# Side-chain replacements in a minibinder against a Vibrio sigma-70 domain protein

The target was an RNA polymerase sigma-70 region 2 domain-containing protein from Vibrio.

Target sequence: MRSLEMKAPNRKERIDDLLQHVANEVYAFVHESGQTSNEGWVSSVVIQKQLGLKQYCAPIGSSNDTPKSWLFNIVMRRLQEQNKVEYRRAGSRVSYRSSHFH

Starting binder sequence: SLDELPEPRREFARLEVIYHIEDEAEKIQPLSPEQLRRYKEALEEVKGYPLEEAFERIIDVMASFFESEELRERFLRSAREVVEDYRREVQ

A model of the two together, with the target as the first chain:
């Protein structure tokens, strides 16, 4: 047992925990939506639109030509690395499916 | 036809296709507040339509937002591919 009390997590750890909570919510949406989709696939556009994730993009003052969904992409990359979602690209359509679909 | 899908698959198809059409338009140029209002009015109009007719009406309304013939043709091509691609995916 460490001495009196464990120190609060540093900022790096707190940020990572917050990102994981966001990822858990996104995963739950993909999994639940997959029950009504074609074979579990949910398009990136649907995920972003329904969860309001398109707004989390480049900082003010950066390039304004093509706003990018940075938070969405970070979160989906994390879920892929955790083997929680599968990725599929068919032409311009990008979709995700819960690895636990069924 | 996508209208032959059973519920809830048909409503999900509606979301997938309409959101993707909207995204294709926004990739070319963002909607102005007035265009957004007209788009939302069109969404209300097509609620009673068969899905395939709803998609064509939404595409026509959004195509009218582009004054450039070149951009309008680019949007029309992309939007119709969205519908065709989804139709192939579920069949």
């Amino acid at each position: 047992m460490r001495s009196l009390e464990m120190k609060a997590p540093n900022r790096k750890e707190r940020i990572d925990d917050l990102l994981q909570h966001v990822a858990n919510e996104v995963y739950a949406f993909v999994h639940e939506s997959g029950q009504t989709s074609n074979e579990g696939w949910v398009s990136s556009v649907v995920i972003q639109k329904q969860l309001g994730l398109k707004q989390y993009c480049a900082p003010i003052g950066s390039s304004n030509d093509t706003p990018k969904s940075w938070l969405f992409n970070i979160v989906m990359r994390r879920l892929q690395e955790q083997n929680k979602v599968e990725y599929r690209r068919a032409g311009s359509r990008v979709s995700y499916r819960s690895s636990h679909f069924h | 036809s996508l209208d032959e899908l059973p519920e809830p698959r048909r409503e999900f198809a509606r979301l997938e296709v309409i959101y993707h059409i909207e995204d294709e338009a926004e990739k070319i140029q963002p909607l102005s507040p007035e265009q957004l209002r007209r788009y939302k009015e069109a969404l209300e109009e097509v609620k009673g339509y068969p899905l395939e007719e709803a998609f064509e009406r939404i595409i026509d309304v959004m195509a009218s937002f582009f004054e450039s013939e070149e951009l309008r043709e680019r949007f029309l091509r992309s939007a119709r591919e969205v519908v065709e691609d989804y139709r192939r995916e579920v069949q």

Every structure and binding outcome here was computed, not measured.

1. The first mutant changed binder Leu36 to Glu in helix 2 and Ser78 to Ala in helix 4. Computed binding went up, making this the current lead. Neither position touched the target steadily, before or after, so contacts did not explain the gain, and neither replacement could be credited alone.

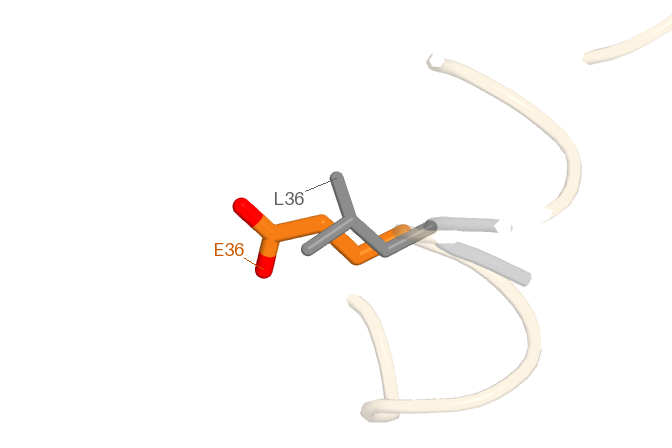
Binder Leu36 to Glu, with the old side chain gray and the new one orange; target residues, blue in close-ups, are too distant to appear here. The close-ups each come from a single predicted structure, whose polar contacts are dashed; the text counts only contacts that most of the models share.

2. Binder Val90 to Ala, in helix 4, came out behind the current lead in the prediction. Valine had rested against target Asn38, and alanine, probably too short to reach, made no lasting contact.

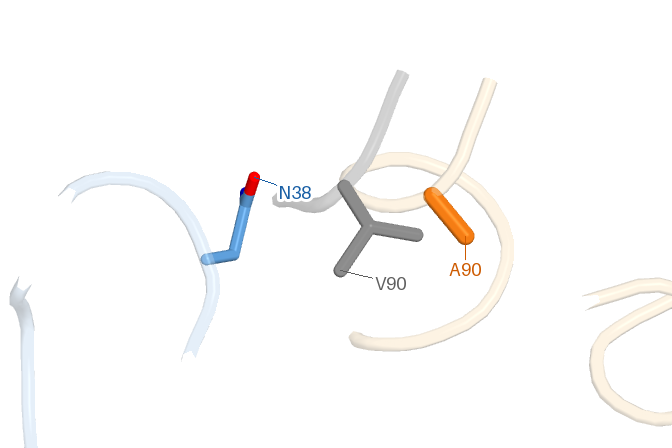
Binder Val90 to Ala, with target Asn38.

3. With binder Tyr86 to Arg, also in helix 4, computed binding went down sharply. Tyrosine had lain against target Arg93, whereas the mutant could not be placed reliably on the target. Repulsion between the arginines was a plausible cause.

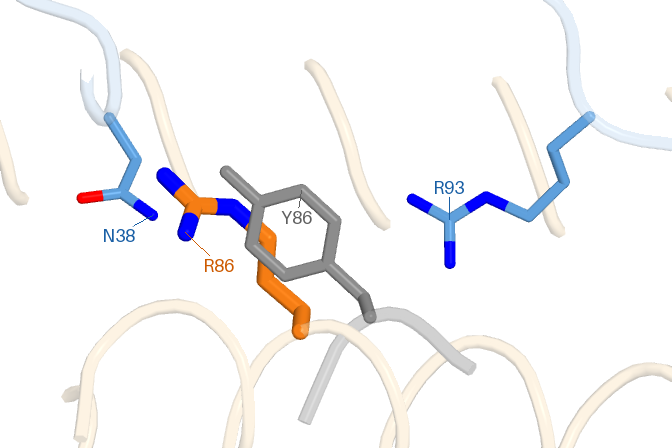
Binder Tyr86 to Arg, with target Asn38 and Arg93.

4. This mutant combined Glu16 to Asp and Glu22 to Leu in binder helix 1, and it scored below the current lead. Aspartate kept a hydrogen bond to target Ser43 but lost the one to that residue's backbone. Leucine gave up a salt bridge to target Lys49. Either loss could have mattered.

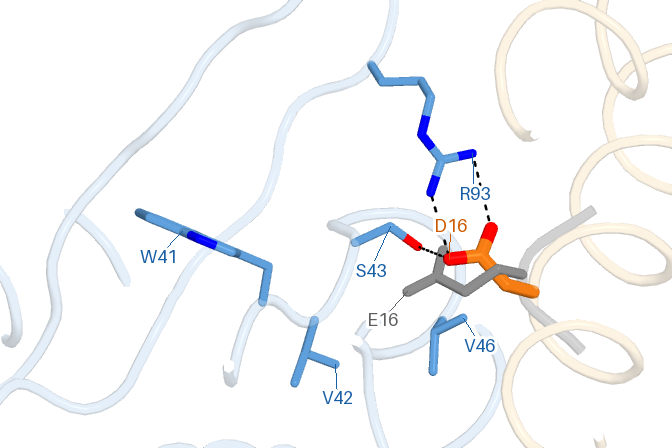
Binder Glu16 to Asp, with target Ser43, Val46 and Arg93.

5. Binder Glu16 to Met came out far behind in the prediction. Glutamate had hydrogen-bonded to target Ser43 and paired with target Arg93. With methionine, no dependable binding arrangement emerged, suggesting that a nonpolar chain of similar length could not stand in for the carboxylate.

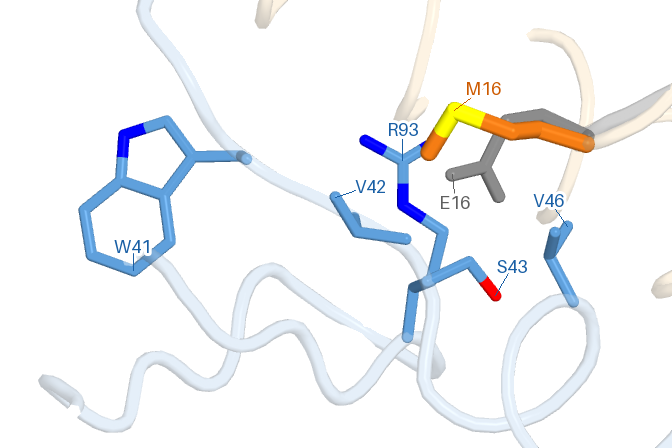
Binder Glu16 to Met, with target Ser43, Val46 and Arg93.

6. For binder Tyr19 to Met, in helix 1, computed binding went down. Both side chains lay against target Val46, Lys49 and Gln50, though the broad, rigid ring may have fitted them better. Binder Glu26 also switched its salt bridge from target Lys54 to Lys49.

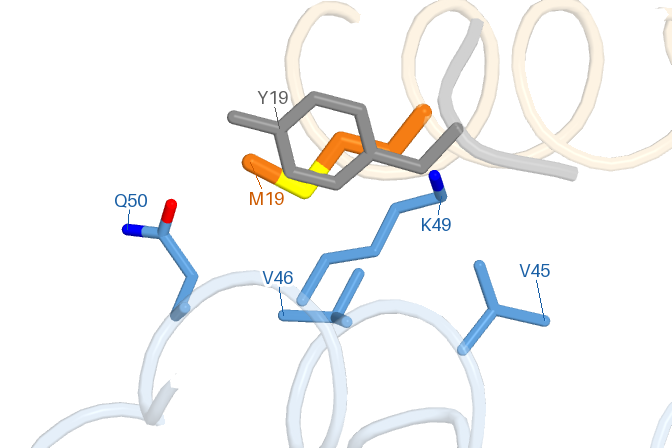
Binder Tyr19 to Met, with target Val46, Lys49 and Gln50.

7. Binder Leu15 to His, in helix 1, scored below the current lead. Both residues only grazed target Val46 and Gln50, so the contacts left the drop unexplained.

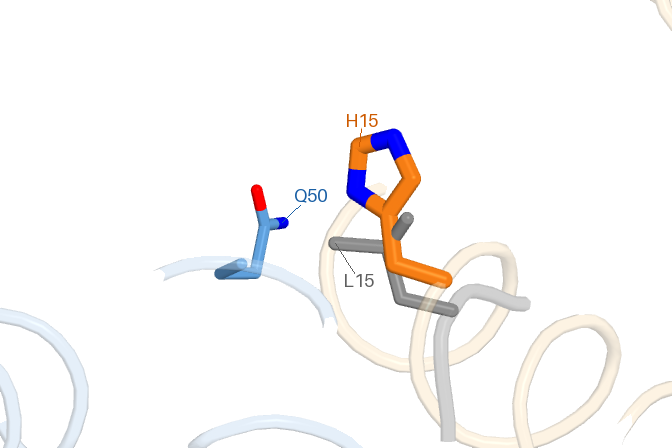
Binder Leu15 to His, with target Gln50.

8. Binder His20 to Asn, in helix 1, came out ahead in the prediction and was carried forward. Histidine had leaned on target Arg93. Asparagine kept that contact, met target Val45 and hydrogen-bonded to target Ser43. The compact amide apparently suited this spot, even though binder Tyr86 lost its packing against target Arg93.

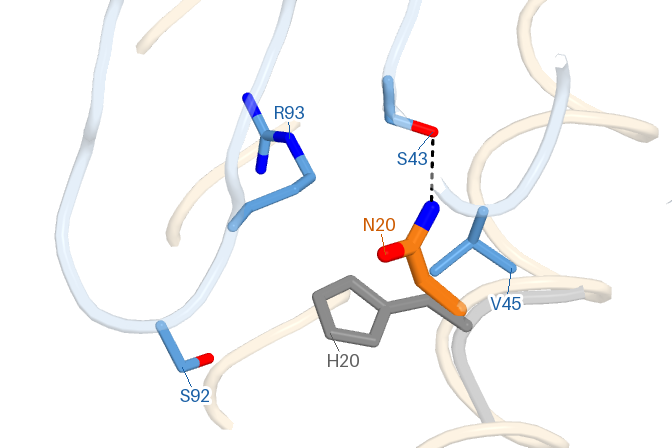
Binder His20 to Asn, with target Ser43, Val45 and Arg93.

9. Changing binder Glu16 to Asn sent computed binding down steeply. Asparagine still touched target Val46, but the hydrogen bonds to target Ser43 and the salt bridge to target Arg93 were gone. It probably lacked both the reach and the charge for this site.

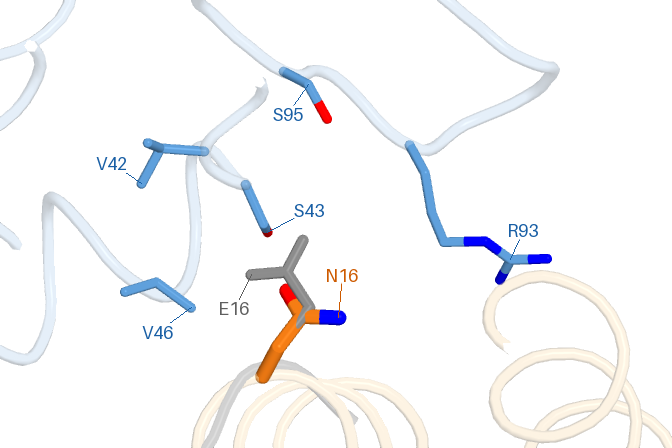
Binder Glu16 to Asn, with target Ser43, Val46 and Arg93.

10. Binder Asp23 to Asn, in helix 1, scored about level with the current lead and was not kept. The amide stayed against target Val45 but lost the salt bridge to target Lys54. That charge pair seemed dispensable, perhaps because binder Glu26 also engaged the lysine.

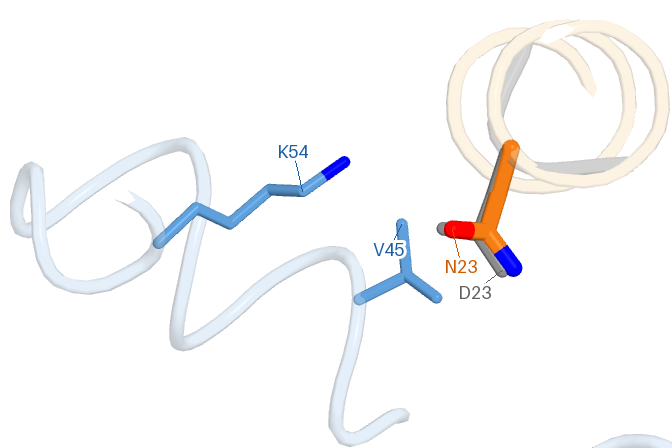
Binder Asp23 to Asn, with target Val45 and Lys54.

11. With binder Tyr86 to Phe, computed binding went down. In the current lead, tyrosine only brushed target Asn38 and Arg93. Phenylalanine settled against that arginine, while binder Glu16 and Asn20 lost contacts with it. Removing the hydroxyl may have disturbed the neighboring polar network.

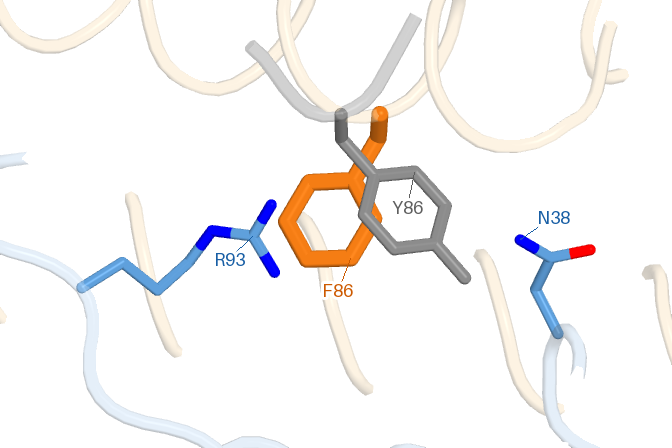
Binder Tyr86 to Phe, with target Asn38 and Arg93.

12. Binder Glu24 to Gln, in helix 1, left computed binding about unchanged, and the current lead stood. A hydrogen bond to target Ser92 faded to a glancing contact, suggesting that it had contributed little.

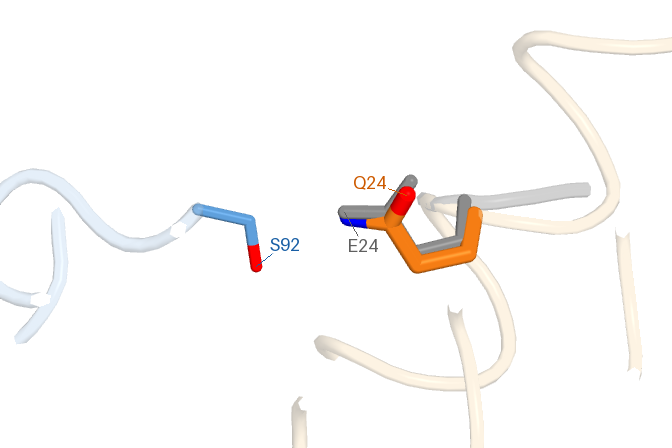
Binder Glu24 to Gln, with target Ser92.

13. Binder Leu15 to Ile came out roughly even in the prediction and was not adopted. Leucine by now rested on target Gln50, whereas isoleucine rested on target Val46. Either aliphatic shape appeared acceptable.

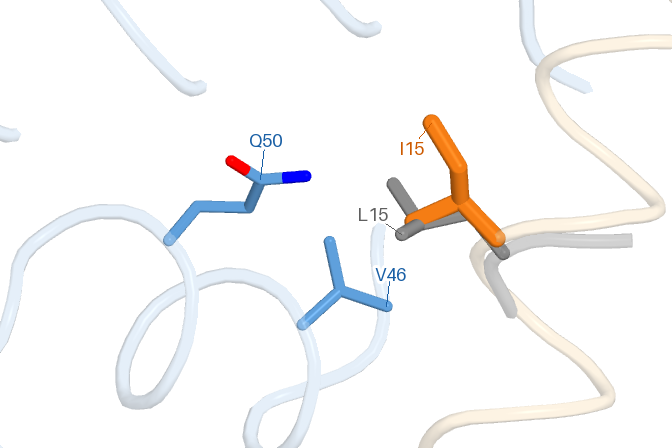
Binder Leu15 to Ile, with target Val46 and Gln50.

14. Binder Asp85 to Trp, in helix 4, scored above the current lead and took its place. Aspartate had scarcely reached target Arg93, but tryptophan packed against it, plausibly because a broad aromatic ring suits arginine's flat, positive end. That arginine also traded salt bridges with binder Glu16 and Glu89 for one with binder Glu24 and a hydrogen bond to binder Asn20, so the benefit may have extended beyond the ring.

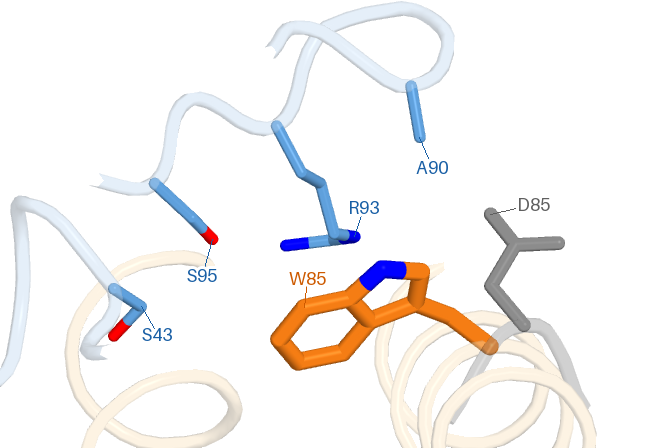
Binder Asp85 to Trp, with target Ser43, Ala90, Arg93 and Ser95.

15. Binder Val90 to Ala, now made alongside Asn20 and Trp85, came out behind in the prediction. The contact with target Asn38 disappeared again. Binder Trp85 gained packing against target Arg88 and Ala90, which evidently did not compensate.

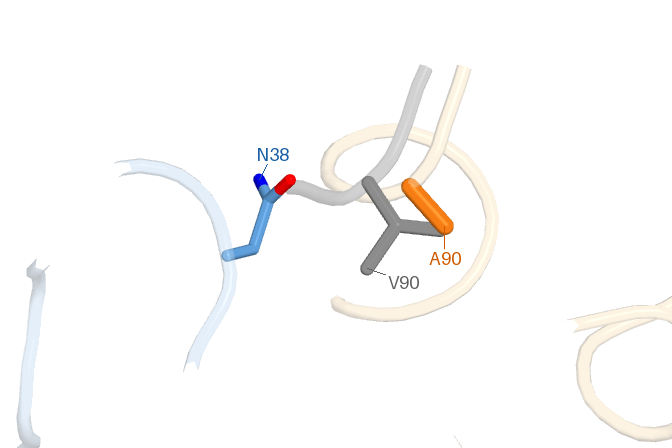
Binder Val90 to Ala, with target Asn38.

16. For binder Asp23 to Ile, computed binding went down by a large margin. Isoleucine remained against target Val45 without the salt bridge to target Lys54. Asparagine had lost that bridge harmlessly, so the branched, nonpolar side chain was the likelier problem. Contacts also shifted along helix 1, where binder Arg9 lost its hydrogen bond to target Asn38.

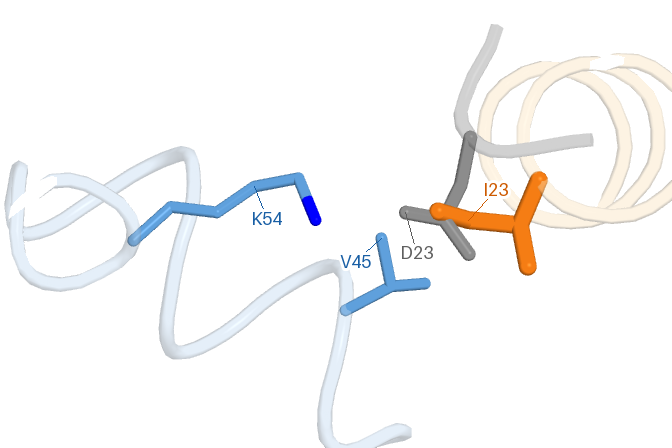
Binder Asp23 to Ile, with target Val45 and Lys54.

17. Binder Phe12 to Gln, in helix 1, scored about the same as the current lead, which was retained. The ring had covered target Ser33, Thr36, Ser37 and Val42. Glutamine left the valine but hydrogen-bonded to target Ser33 and Thr36, apparently a fair exchange on this hydroxyl-rich patch.

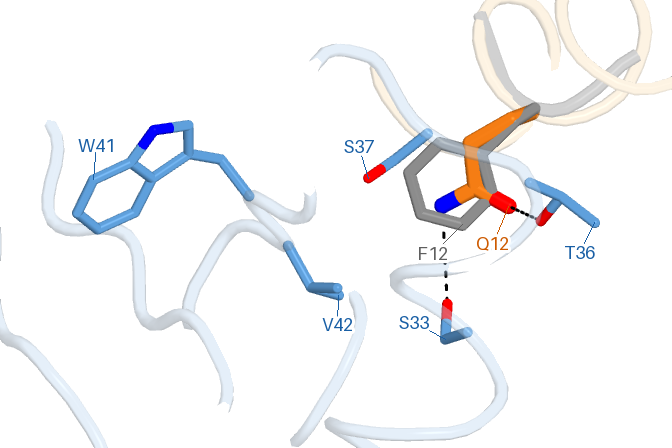
Binder Phe12 to Gln, with target Ser33, Thr36, Ser37 and Val42.

18. Binder Glu16 to Asp, this time alone, came out far behind in the prediction. Aspartate still hydrogen-bonded to target Ser43, but no longer bonded to its backbone or packed against it. Since the charge was unchanged, the result pointed to the importance of glutamate's extra length.

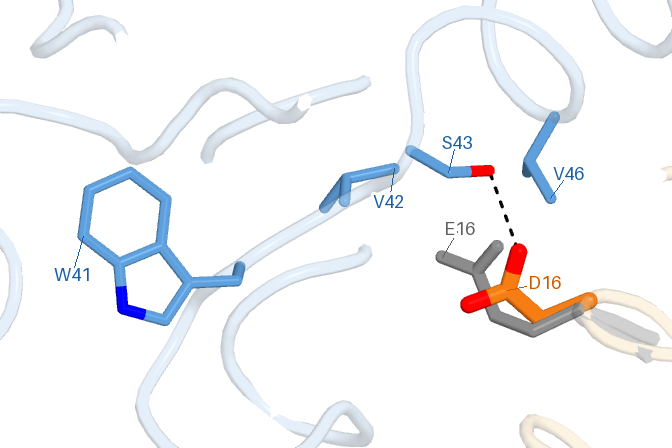
Binder Glu16 to Asp, with target Ser43 and Val46.

19. Binder Asp23 to Phe scored below the current lead. The ring touched target Val45 but could not pair with target Lys54, and binder Asn20 and Glu24 lost their polar links to target Arg93. As with isoleucine, nonpolar bulk here seemed to unsettle contacts elsewhere.

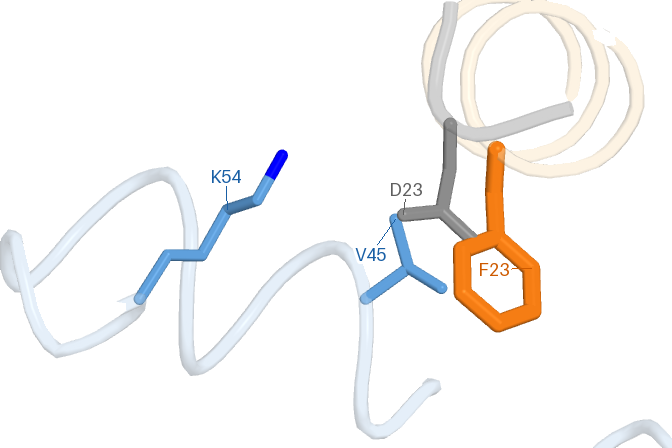
Binder Asp23 to Phe, with target Val45 and Lys54.

The best design overall was mutant 14, which carried the binder replacements Leu36 to Glu, Ser78 to Ala, His20 to Asn and Asp85 to Trp. Its computed binding was far above that of the start, and its interface was predicted with confidence.

Final binder sequence: SLDELPEPRREFARLEVIYNIEDEAEKIQPLSPEQERRYKEALEEVKGYPLEEAFERIIDVMASFFESEELRERFLRAAREVVEWYRREVQ

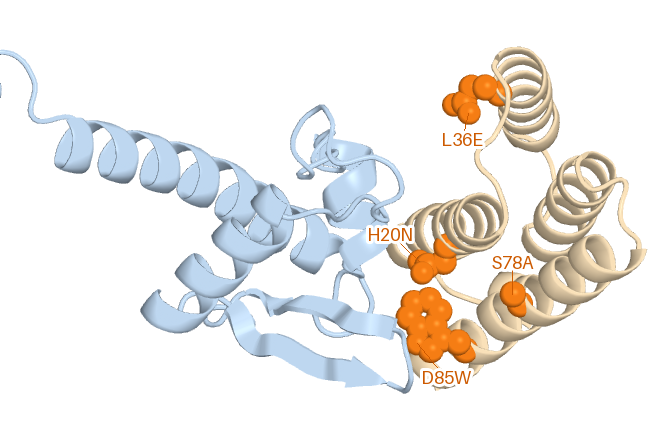
The final complex, with the target pale blue, the binder pale orange and the side chains that differ from the start as orange spheres.

The predictions favored an interface carried by binder helix 1. At its center they called for glutamate at position 16, long enough to reach the backbone of target Ser43, and asparagine at 20, bonding to target Ser43 and Arg93. They preferred tyrosine at binder position 19, an aliphatic residue at 15 and a small polar one, charged or neutral, at 23. Binder positions 12 and 24 each tolerated glutamine.

On binder helix 4, the predictions favored tryptophan at 85 against target Arg93, tyrosine at 86, and valine at 90 against target Asn38. They disfavored shortening or neutralizing binder Glu16, as well as histidine at 15, methionine at 19, nonpolar bulk at 23, arginine or phenylalanine at 86, and alanine at 90.